# Reading the interface between a minibinder and OsmC

The target is the osmotically inducible protein OsmC from Actinomycetes.

Target sequence: MKAHGSASWHGSWREGGGQLSTASGSMHAVGYTYASRFESTDGVSPEELLAASYAGCLNQAFANAFGWGNFIAERIDTTVEVETLLGMPDGPPGRIHITMRASVDGITESQFTGLTNAAKNGCLIGRMLGVTSTMDAQLITSAPAGACTAGEA

Starting minibinder sequence: GPYDFSNMSKEELQALFDDQFADLPAKVERQAAENGLSPEQAEDLKKEMRYMLEAVKKEMMEQADQ

This is the structural model for those sequences.
């Protein structure tokens, strides 16, 4: 299975600009600059696109791993933080932290921990990157704390 | 229904995963037919599903050792 993304750039590194596209057309000529990447101004950054792609892969990996346990999550929400460690030529170029929360009916904390660890280790984008990452995975309830249970057996 | 891995012995877990690995080709064949996958796409699906099943088995067997 192959996927294609492309980018173009014009002008100087500091004052120029570029565009990002995917072959599917889901992104088409999305602008980015030095400022959007390094100064957090308007536009996208390669780092946030990496974060979003990894979060998307992780959600599918979580759902897949839960499925092997015969669990179906009501909701899975994942955020990935990508931090670049500039100026460290002999160290790792960055760090990745995963925060996920899921509501999964009938799952225990032990099962949740095992299946989310399996998903993290089995996620294809994570394996391709080969970077050390950390994860904070939390099981959340499907009902509010004050929910009434009257009339239920 | 959901599997209760935490209450299974290591032998029960091994038997469960042996059954899941044995059923994996049939499961892939059904999904490939339902979604009109090419033979190449179906083979890729099988590899992905097998990899995840191996990761799940590894985690559950490690938990049983503790």
């Amino acid at each position: 299975m192959k996927a294609h993304g492309s980018a173009s750039w014009h002008g100087s590194w500091r004052e120029g600009g570029g565009q990002l596209s995917t072959a599917s057309g889901s992104m088409h000529a999305v602008g980015y600059t030095y400022a959007s990447r390094f100064e957090s101004t308007d536009g996208v950054s390669p780092e946030e696109l990496l974060a979003a792609s990894y979060a998307g892969c992780l959600n599918q990996a979580f759902a897949n791993a839960f499925g092997w346990g015969n669990f179906i999550a009501e909701r899975i929400d994942t955020t990935v933080e990508v931090e670049t460690l500039l100026g460290m030529p002999d160290g790792p170029p960055g760090r990745i932290h995963i925060t996920m929360r899921a509501s999964v009916d009938g799952i225990t904390e032990s099962q949740f921990t095992g299946l989310t660890n399996a998903a993290k280790n089995g996620c294809l984008i994570g394996r391709m990157l080969g970077v050390t990452s950390t994860m904070d995975a939390q099981l959340i309830t499907s009902a509010p704390a004050g929910a009434c249970t009257a009339g239920e057996a | 229904g959901p599997y209760d891995f935490s209450n299974m012995s290591k032998e029960e877990l091994q038997a469960l995963f042996d059954d899941q690995f044995a059923d994996l080709p049939a499961k892939v064949e059904r999904q490939a037919a339902e979604n009109g996958l090419s033979p190449e796409q179906a083979e890729d699906l099988k590899k992905e599903m097998r990899y995840m099943l191996e990761a799940v088995k590894k985690e559950m067997m490690e938990q049983a050792d503790q």

Every structure and outcome here is a computational prediction rather than a laboratory measurement.

## The second helix and the N-terminal loop

The first step changes the binder's Leu53 to Tyr, and the variant is predicted to associate less readily than the starting design. Leu53, in the second helix, rests against the target's Trp68. With tyrosine the binder cannot be placed reliably, perhaps because the larger, rigid ring does not fit. The starting sequence remains the working design, the best so far and the basis for the next replacement.

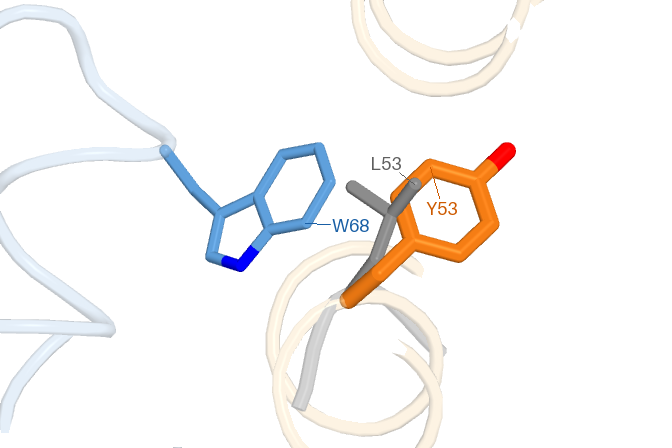
Leu53 to Tyr beside target Trp68, with the old side chain gray, the new one orange and the target blue. Here and below, any dashes link polar atoms that lie close in one sampled model; the discussion ignores those that don't recur across predictions.

Step 2 changes Ser6 to Asp, which the calculations indicate strongly favors complex formation. In the binder's N-terminal loop, serine only grazes the target's Ser110 and Gln111. Aspartate hydrogen bonds to target Thr108 and Ser110 and lies against Gln111. A carboxylate is a good acceptor for hydroxyl groups, so it probably anchors the loop. Asp6 joins the working design.

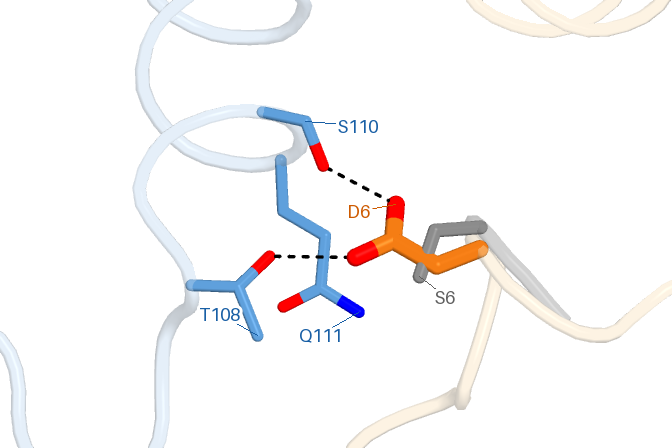
Ser6 to Asp, with target Thr108, Ser110 and Gln111.

Step 3 tries Leu53 to Tyr with Asp6 present, and the predicted outcome for target engagement is a large loss. Leucine's contact with target Trp68 again gives way to an uncertain binding arrangement. The improved loop apparently cannot compensate, and Leu53 stays.

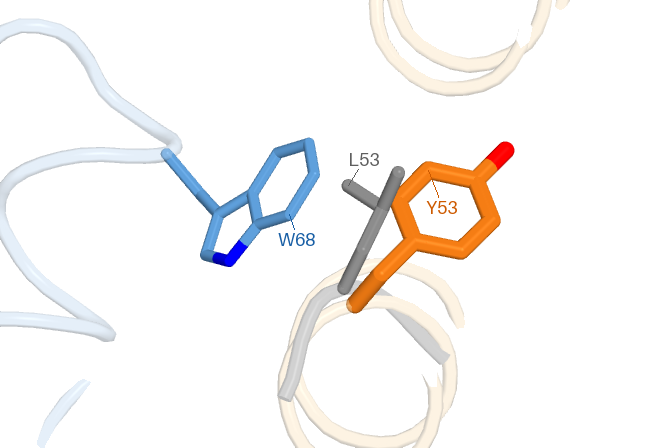
Leu53 to Tyr, shown with target Trp68.

Step 4 combines Tyr51 to Gln with Glu59 to Asn, giving a weaker predicted binder than the working design. Both sit in the second helix. Gln51 keeps a hydrogen bond to target Arg127 and adds one to the Gly122 backbone, but loses the ring's packing against both residues. The shorter Asn59 still meets target Asn117 and Ala118, but gives up the Gly114 contact and the hydrogen bond to Asn121. A new hydrogen bond from binder Gln63 to target Ser110 does not make up the difference. Neither replacement can be blamed alone, and neither is kept.

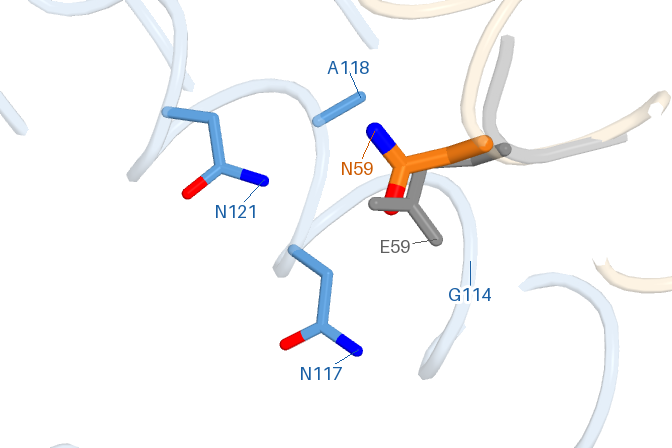
Glu59 to Asn, with target Gly114, Asn117, Ala118 and Asn121.

Step 5 pairs Asp6 to Ser with Leu53 to Ile, and the variant is expected to associate far less readily. No dependable model of the complex emerges. The reversion removes the carboxylate that bonds to target Thr108 and Ser110, which step 2 suggests is costly. Isoleucine branches closer to the backbone and may also fit differently against target Trp68, but its effect is not isolated. Both replacements are dropped.

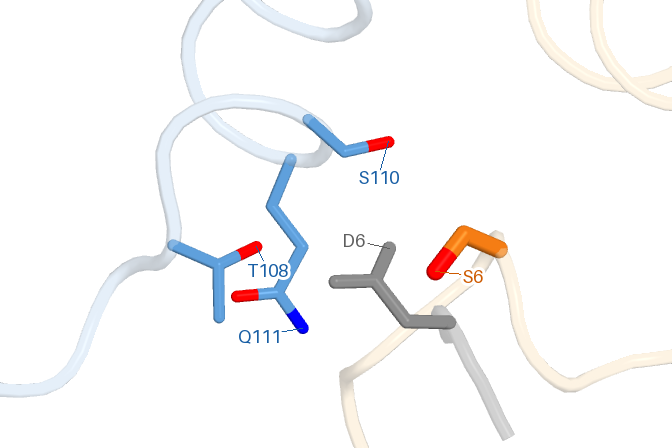
Asp6 to Ser, with target Thr108, Ser110 and Gln111.

## Acidic side chains of the binder

Step 6 changes Glu59 to Lys, which is calculated to disfavor complex formation. Lysine's long chain preserves the contacts with target Gly114, Asn117 and Ala118, but the hydrogen bond to Asn121 disappears. Losing an acceptor here is a plausible cause. A salt bridge appears between binder Glu48 and target Arg127 without rescuing the variant, so Glu59 stays.

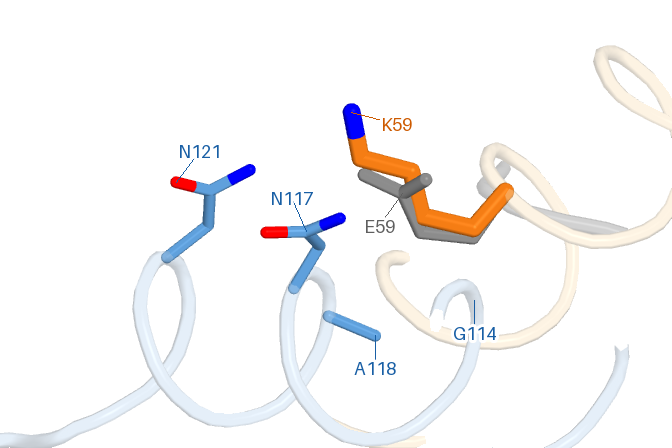
Glu59 to Lys, with target Gly114, Asn117, Ala118 and Asn121.

Step 7 changes Asp4 to Asn, with essentially no change in predicted engagement. Either loop residue only brushes target Gln111, so the charge seems to matter little. The salt bridge from binder Glu48 to target Arg127 appears again, with no evident benefit. The working design keeps Asp4.

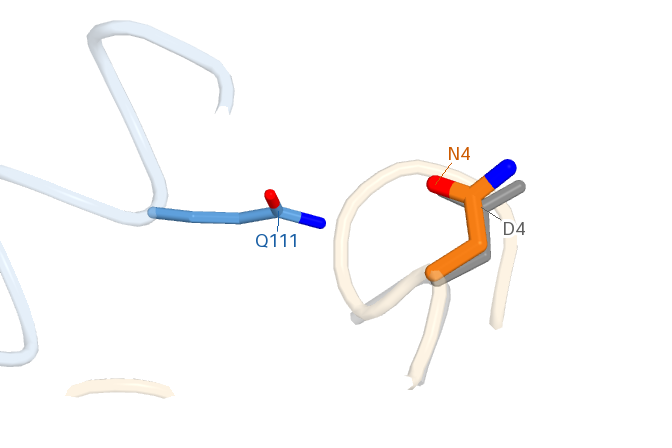
Asp4 to Asn, near target Gln111.

Step 8 changes Glu59 to Ile, producing a weaker binder in the model. Isoleucine touches target Gly114 and Ala118, but loses the Asn117 contact and cannot hydrogen bond to Asn121. The asparagine, lysine and isoleucine variants all lack that bond, suggesting that glutamate's reach and polar tip are useful together. Glu59 is retained.

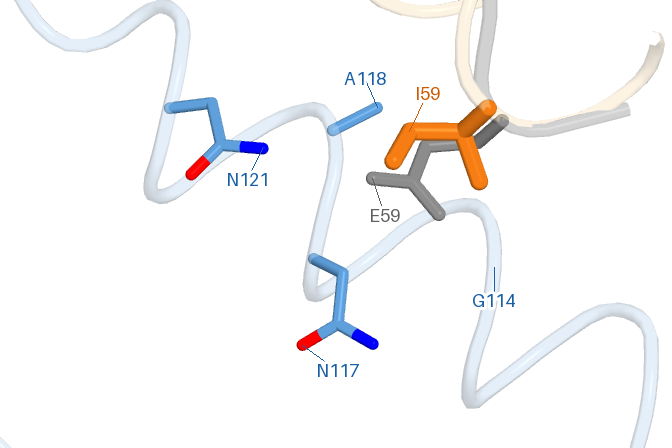
Glu59 to Ile, with target Gly114, Asn117, Ala118 and Asn121.

## Along the face of the second helix

Step 9 changes Met52 to Thr, and the variant is predicted to associate far less readily. Methionine's flexible, nonpolar chain spreads across target Ala61, Asn64, Ala65, Trp68, Ala119 and Gly122. Threonine makes only glancing contact with Asn64 and Trp68. A surface rich in alanine and glycine leaves room for a long side chain, and threonine probably leaves that space empty. Met52 stays.

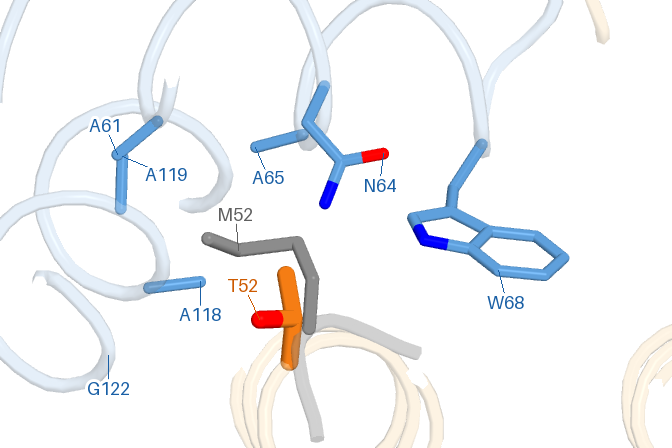
Met52 to Thr, with target Ala61, Asn64, Ala65, Trp68, Ala118, Ala119 and Gly122.

Step 10 changes Val56 to Met, which the calculations indicate strongly disfavors complex formation. Valine nestles against target Ala65, Trp68 and Leu115, whereas the methionine variant has no trustworthy placement. The likely lesson is that a nonpolar side chain must also be the appropriate size for its space. The replacement is discarded.

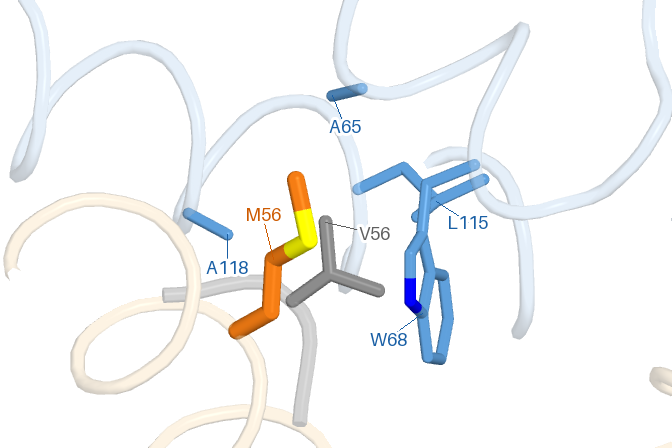
Val56 to Met, with target Ala65, Trp68, Leu115 and Ala118.

Step 11 changes Glu40 to Asp, leaving predicted engagement about the same. Glutamate just reaches target Met1, and the shorter aspartate makes no consistent contact, so there is little to lose. Binder Glu48 again forms its salt bridge with target Arg127. The working design keeps Glu40.

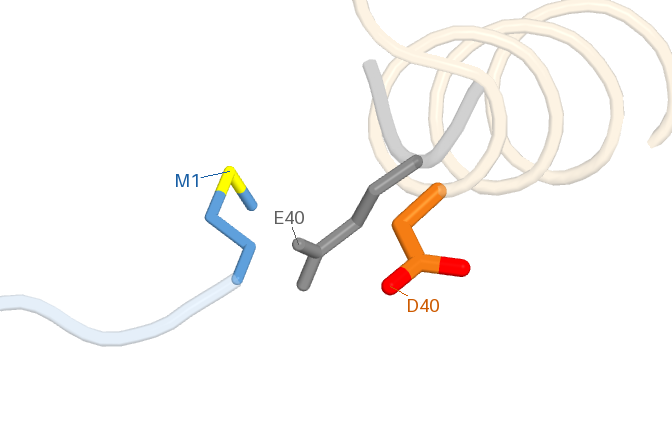
Glu40 to Asp, near target Met1.

Step 12 changes Ala55 to Gln, giving a stronger predicted binder than the working design. Alanine meets only target Ala118, while glutamine keeps that contact and extends to Asn121. Elsewhere, binder Gln63 settles against target Ser110, and binder Met52 loses its contact with target Trp68. The gain plausibly comes from a longer, polar side chain covering a polar neighbor that alanine cannot reach. Gln55 is carried forward.

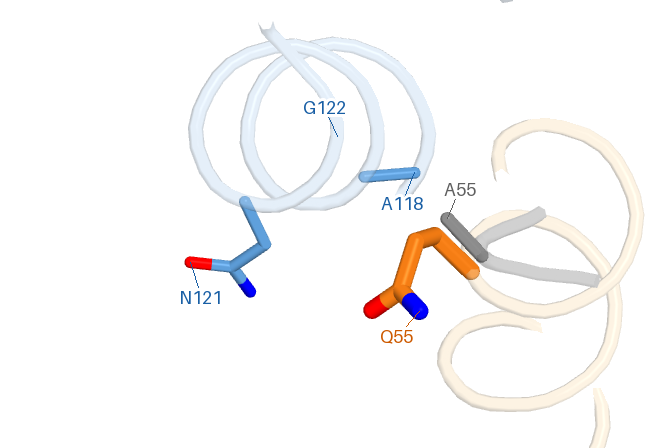
Ala55 to Gln, with target Ala118, Asn121 and Gly122.

Step 13 changes Val56 to Leu, and the variant is expected to associate far less readily. Valine's fit among target Ala65, Trp68 and Leu115 is replaced by a complex too uncertain to interpret. Leucine is only one carbon larger and generally suits helices better, so this result, alongside methionine's, points to a tight constraint on shape. Val56 stays.

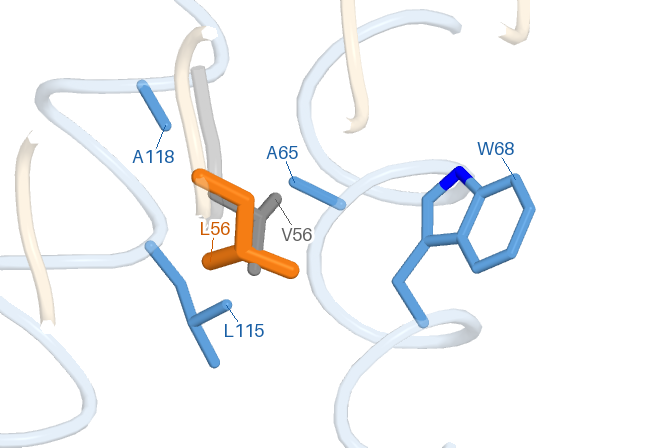
Val56 to Leu, with target Ala65, Trp68, Leu115 and Ala118.

Step 14 combines Glu48 to Asp with Met49 to Trp, and the predicted outcome for engagement is an improvement. Shortening residue 48 reduces its contact with target Leu124 to a light touch. Trp49 lies against target Trp68, as methionine does, but offers a broad aromatic surface that may complement that ring better. Binder Met52 meanwhile loses contact with target Asn64. This step alone cannot divide the credit, and both replacements enter the working design.

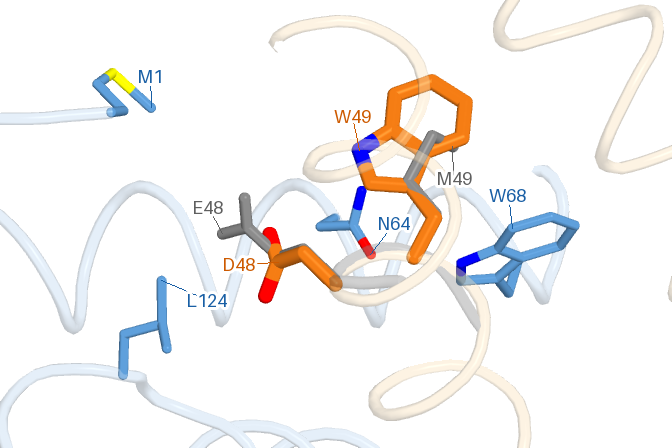
Met49 to Trp and Glu48 to Asp, with target Met1, Asn64, Trp68 and Leu124.

Step 15 returns Asp48 to Glu, which is calculated to be roughly neutral toward complex formation. Aspartate skims target Leu124, while glutamate forms a salt bridge with target Arg127. Such bridges often add little when water competes for both charges. Because the variant retains Trp49 and fares about as well, tryptophan probably accounts for the previous gain. The working design keeps Asp48.

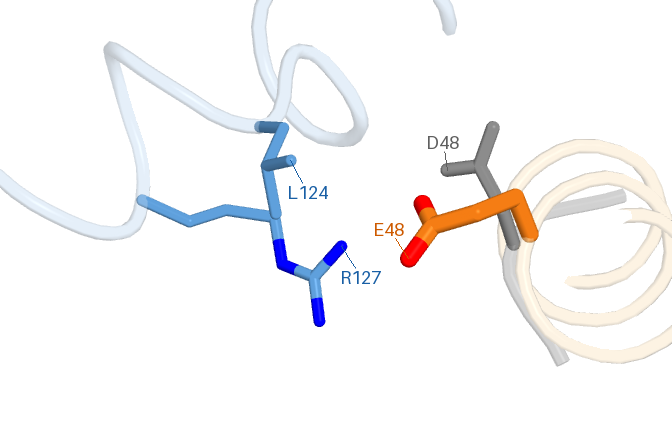
Asp48 to Glu, with target Leu124 and Arg127.

## The N-terminus and the flank of the second helix

Step 16 changes Gly1 to Glu, giving an equivalent binder in the prediction. Both residues hydrogen bond to target Asn70 through their backbone, which may explain why adding a side chain makes little difference. Gly1 is retained.

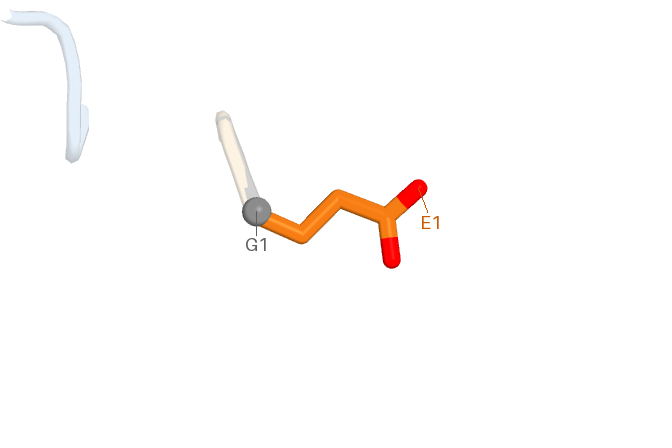
Gly1 to Glu, with no target residue close enough to be drawn.

Step 17 pairs Tyr51 to Val with Glu59 to Gln, and the variant is predicted to associate far less readily. In the working design, Tyr51 lies against target Gly122 and Arg127, and binder Glu59 against target Gly114, Asn117 and Ala118. Neither now shows its earlier hydrogen bond. Valine removes the ring and glutamine the charge, but the variant yields no reliable contacts to inspect, and the effects cannot be separated. Neither replacement is kept.

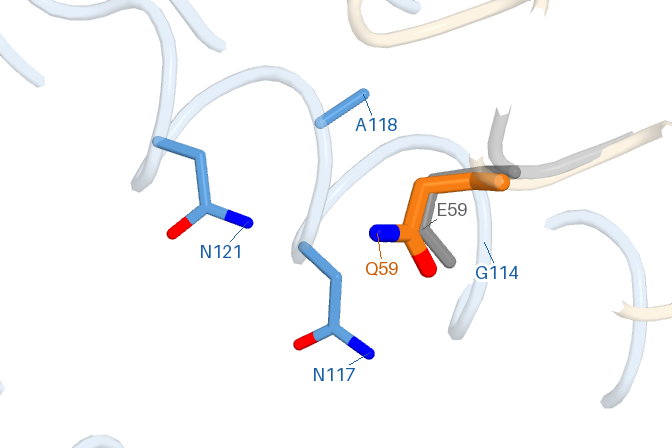
Glu59 to Gln, with target Gly114, Asn117, Ala118 and Asn121.

Step 18 changes Tyr3 to Asn, which the calculations indicate disfavors complex formation. Asparagine preserves the loop's backbone hydrogen bond and packing with target Gly69. It also adds hydrogen bonds to the target's Trp68 backbone, to Asn70 and, through its own backbone, to Gln111. What goes is tyrosine's packing against Asn70. The contacts do not fully explain the loss, though new hydrogen bonds may merely replace bonds to water. Tyr3 stays.

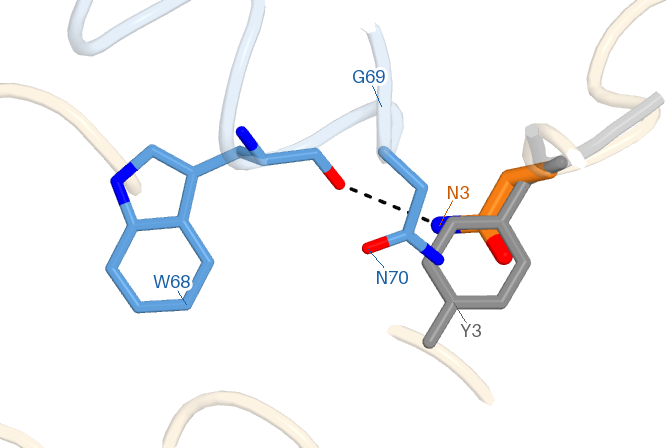
Tyr3 to Asn, with target Trp68, Gly69 and Asn70.

## The whole interface

The best design overall comes from step 14. It carries Ser6 to Asp, Glu48 to Asp, Met49 to Trp and Ala55 to Gln, and is predicted to bind far better than the start, with a confidently modelled interface.

Final sequence: GPYDFDNMSKEELQALFDDQFADLPAKVERQAAENGLSPEQAEDLKKDWRYMLEQVKKEMMEQADQ

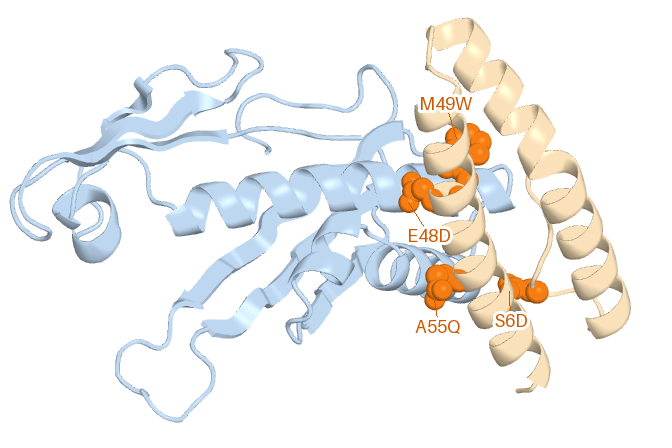
The final complex, with the target pale blue, the binder pale orange and the side chains that differ from the start as orange spheres.

The predictions favor a binder that surrounds the target's Trp68 and fills the neighboring surface with closely fitted nonpolar side chains. On the binder, that means a long methionine at 52, leucine at 53, a compact valine at 56 and probably a broad tryptophan at 49. Gln20, Leu24 and Lys27 from the first helix also meet that target ring, though they are untested.

Around this center, the models prefer binder Asp6 as an acceptor for target Thr108 and Ser110, Gln55 reaching toward target Asn121, and glutamate at binder position 59. Tyrosine is preferred over asparagine at 3 and seems worth keeping at 51, where the evidence comes only from paired replacements. Binder positions 1, 4, 40 and 48 tolerate the changes tried.

The predictions argue against enlarging Val56, putting tyrosine at 53, shortening Met52 or exchanging Glu59 for lysine or isoleucine. They also caution against treating every added hydrogen bond or salt bridge as a gain, especially when it comes at the expense of packing.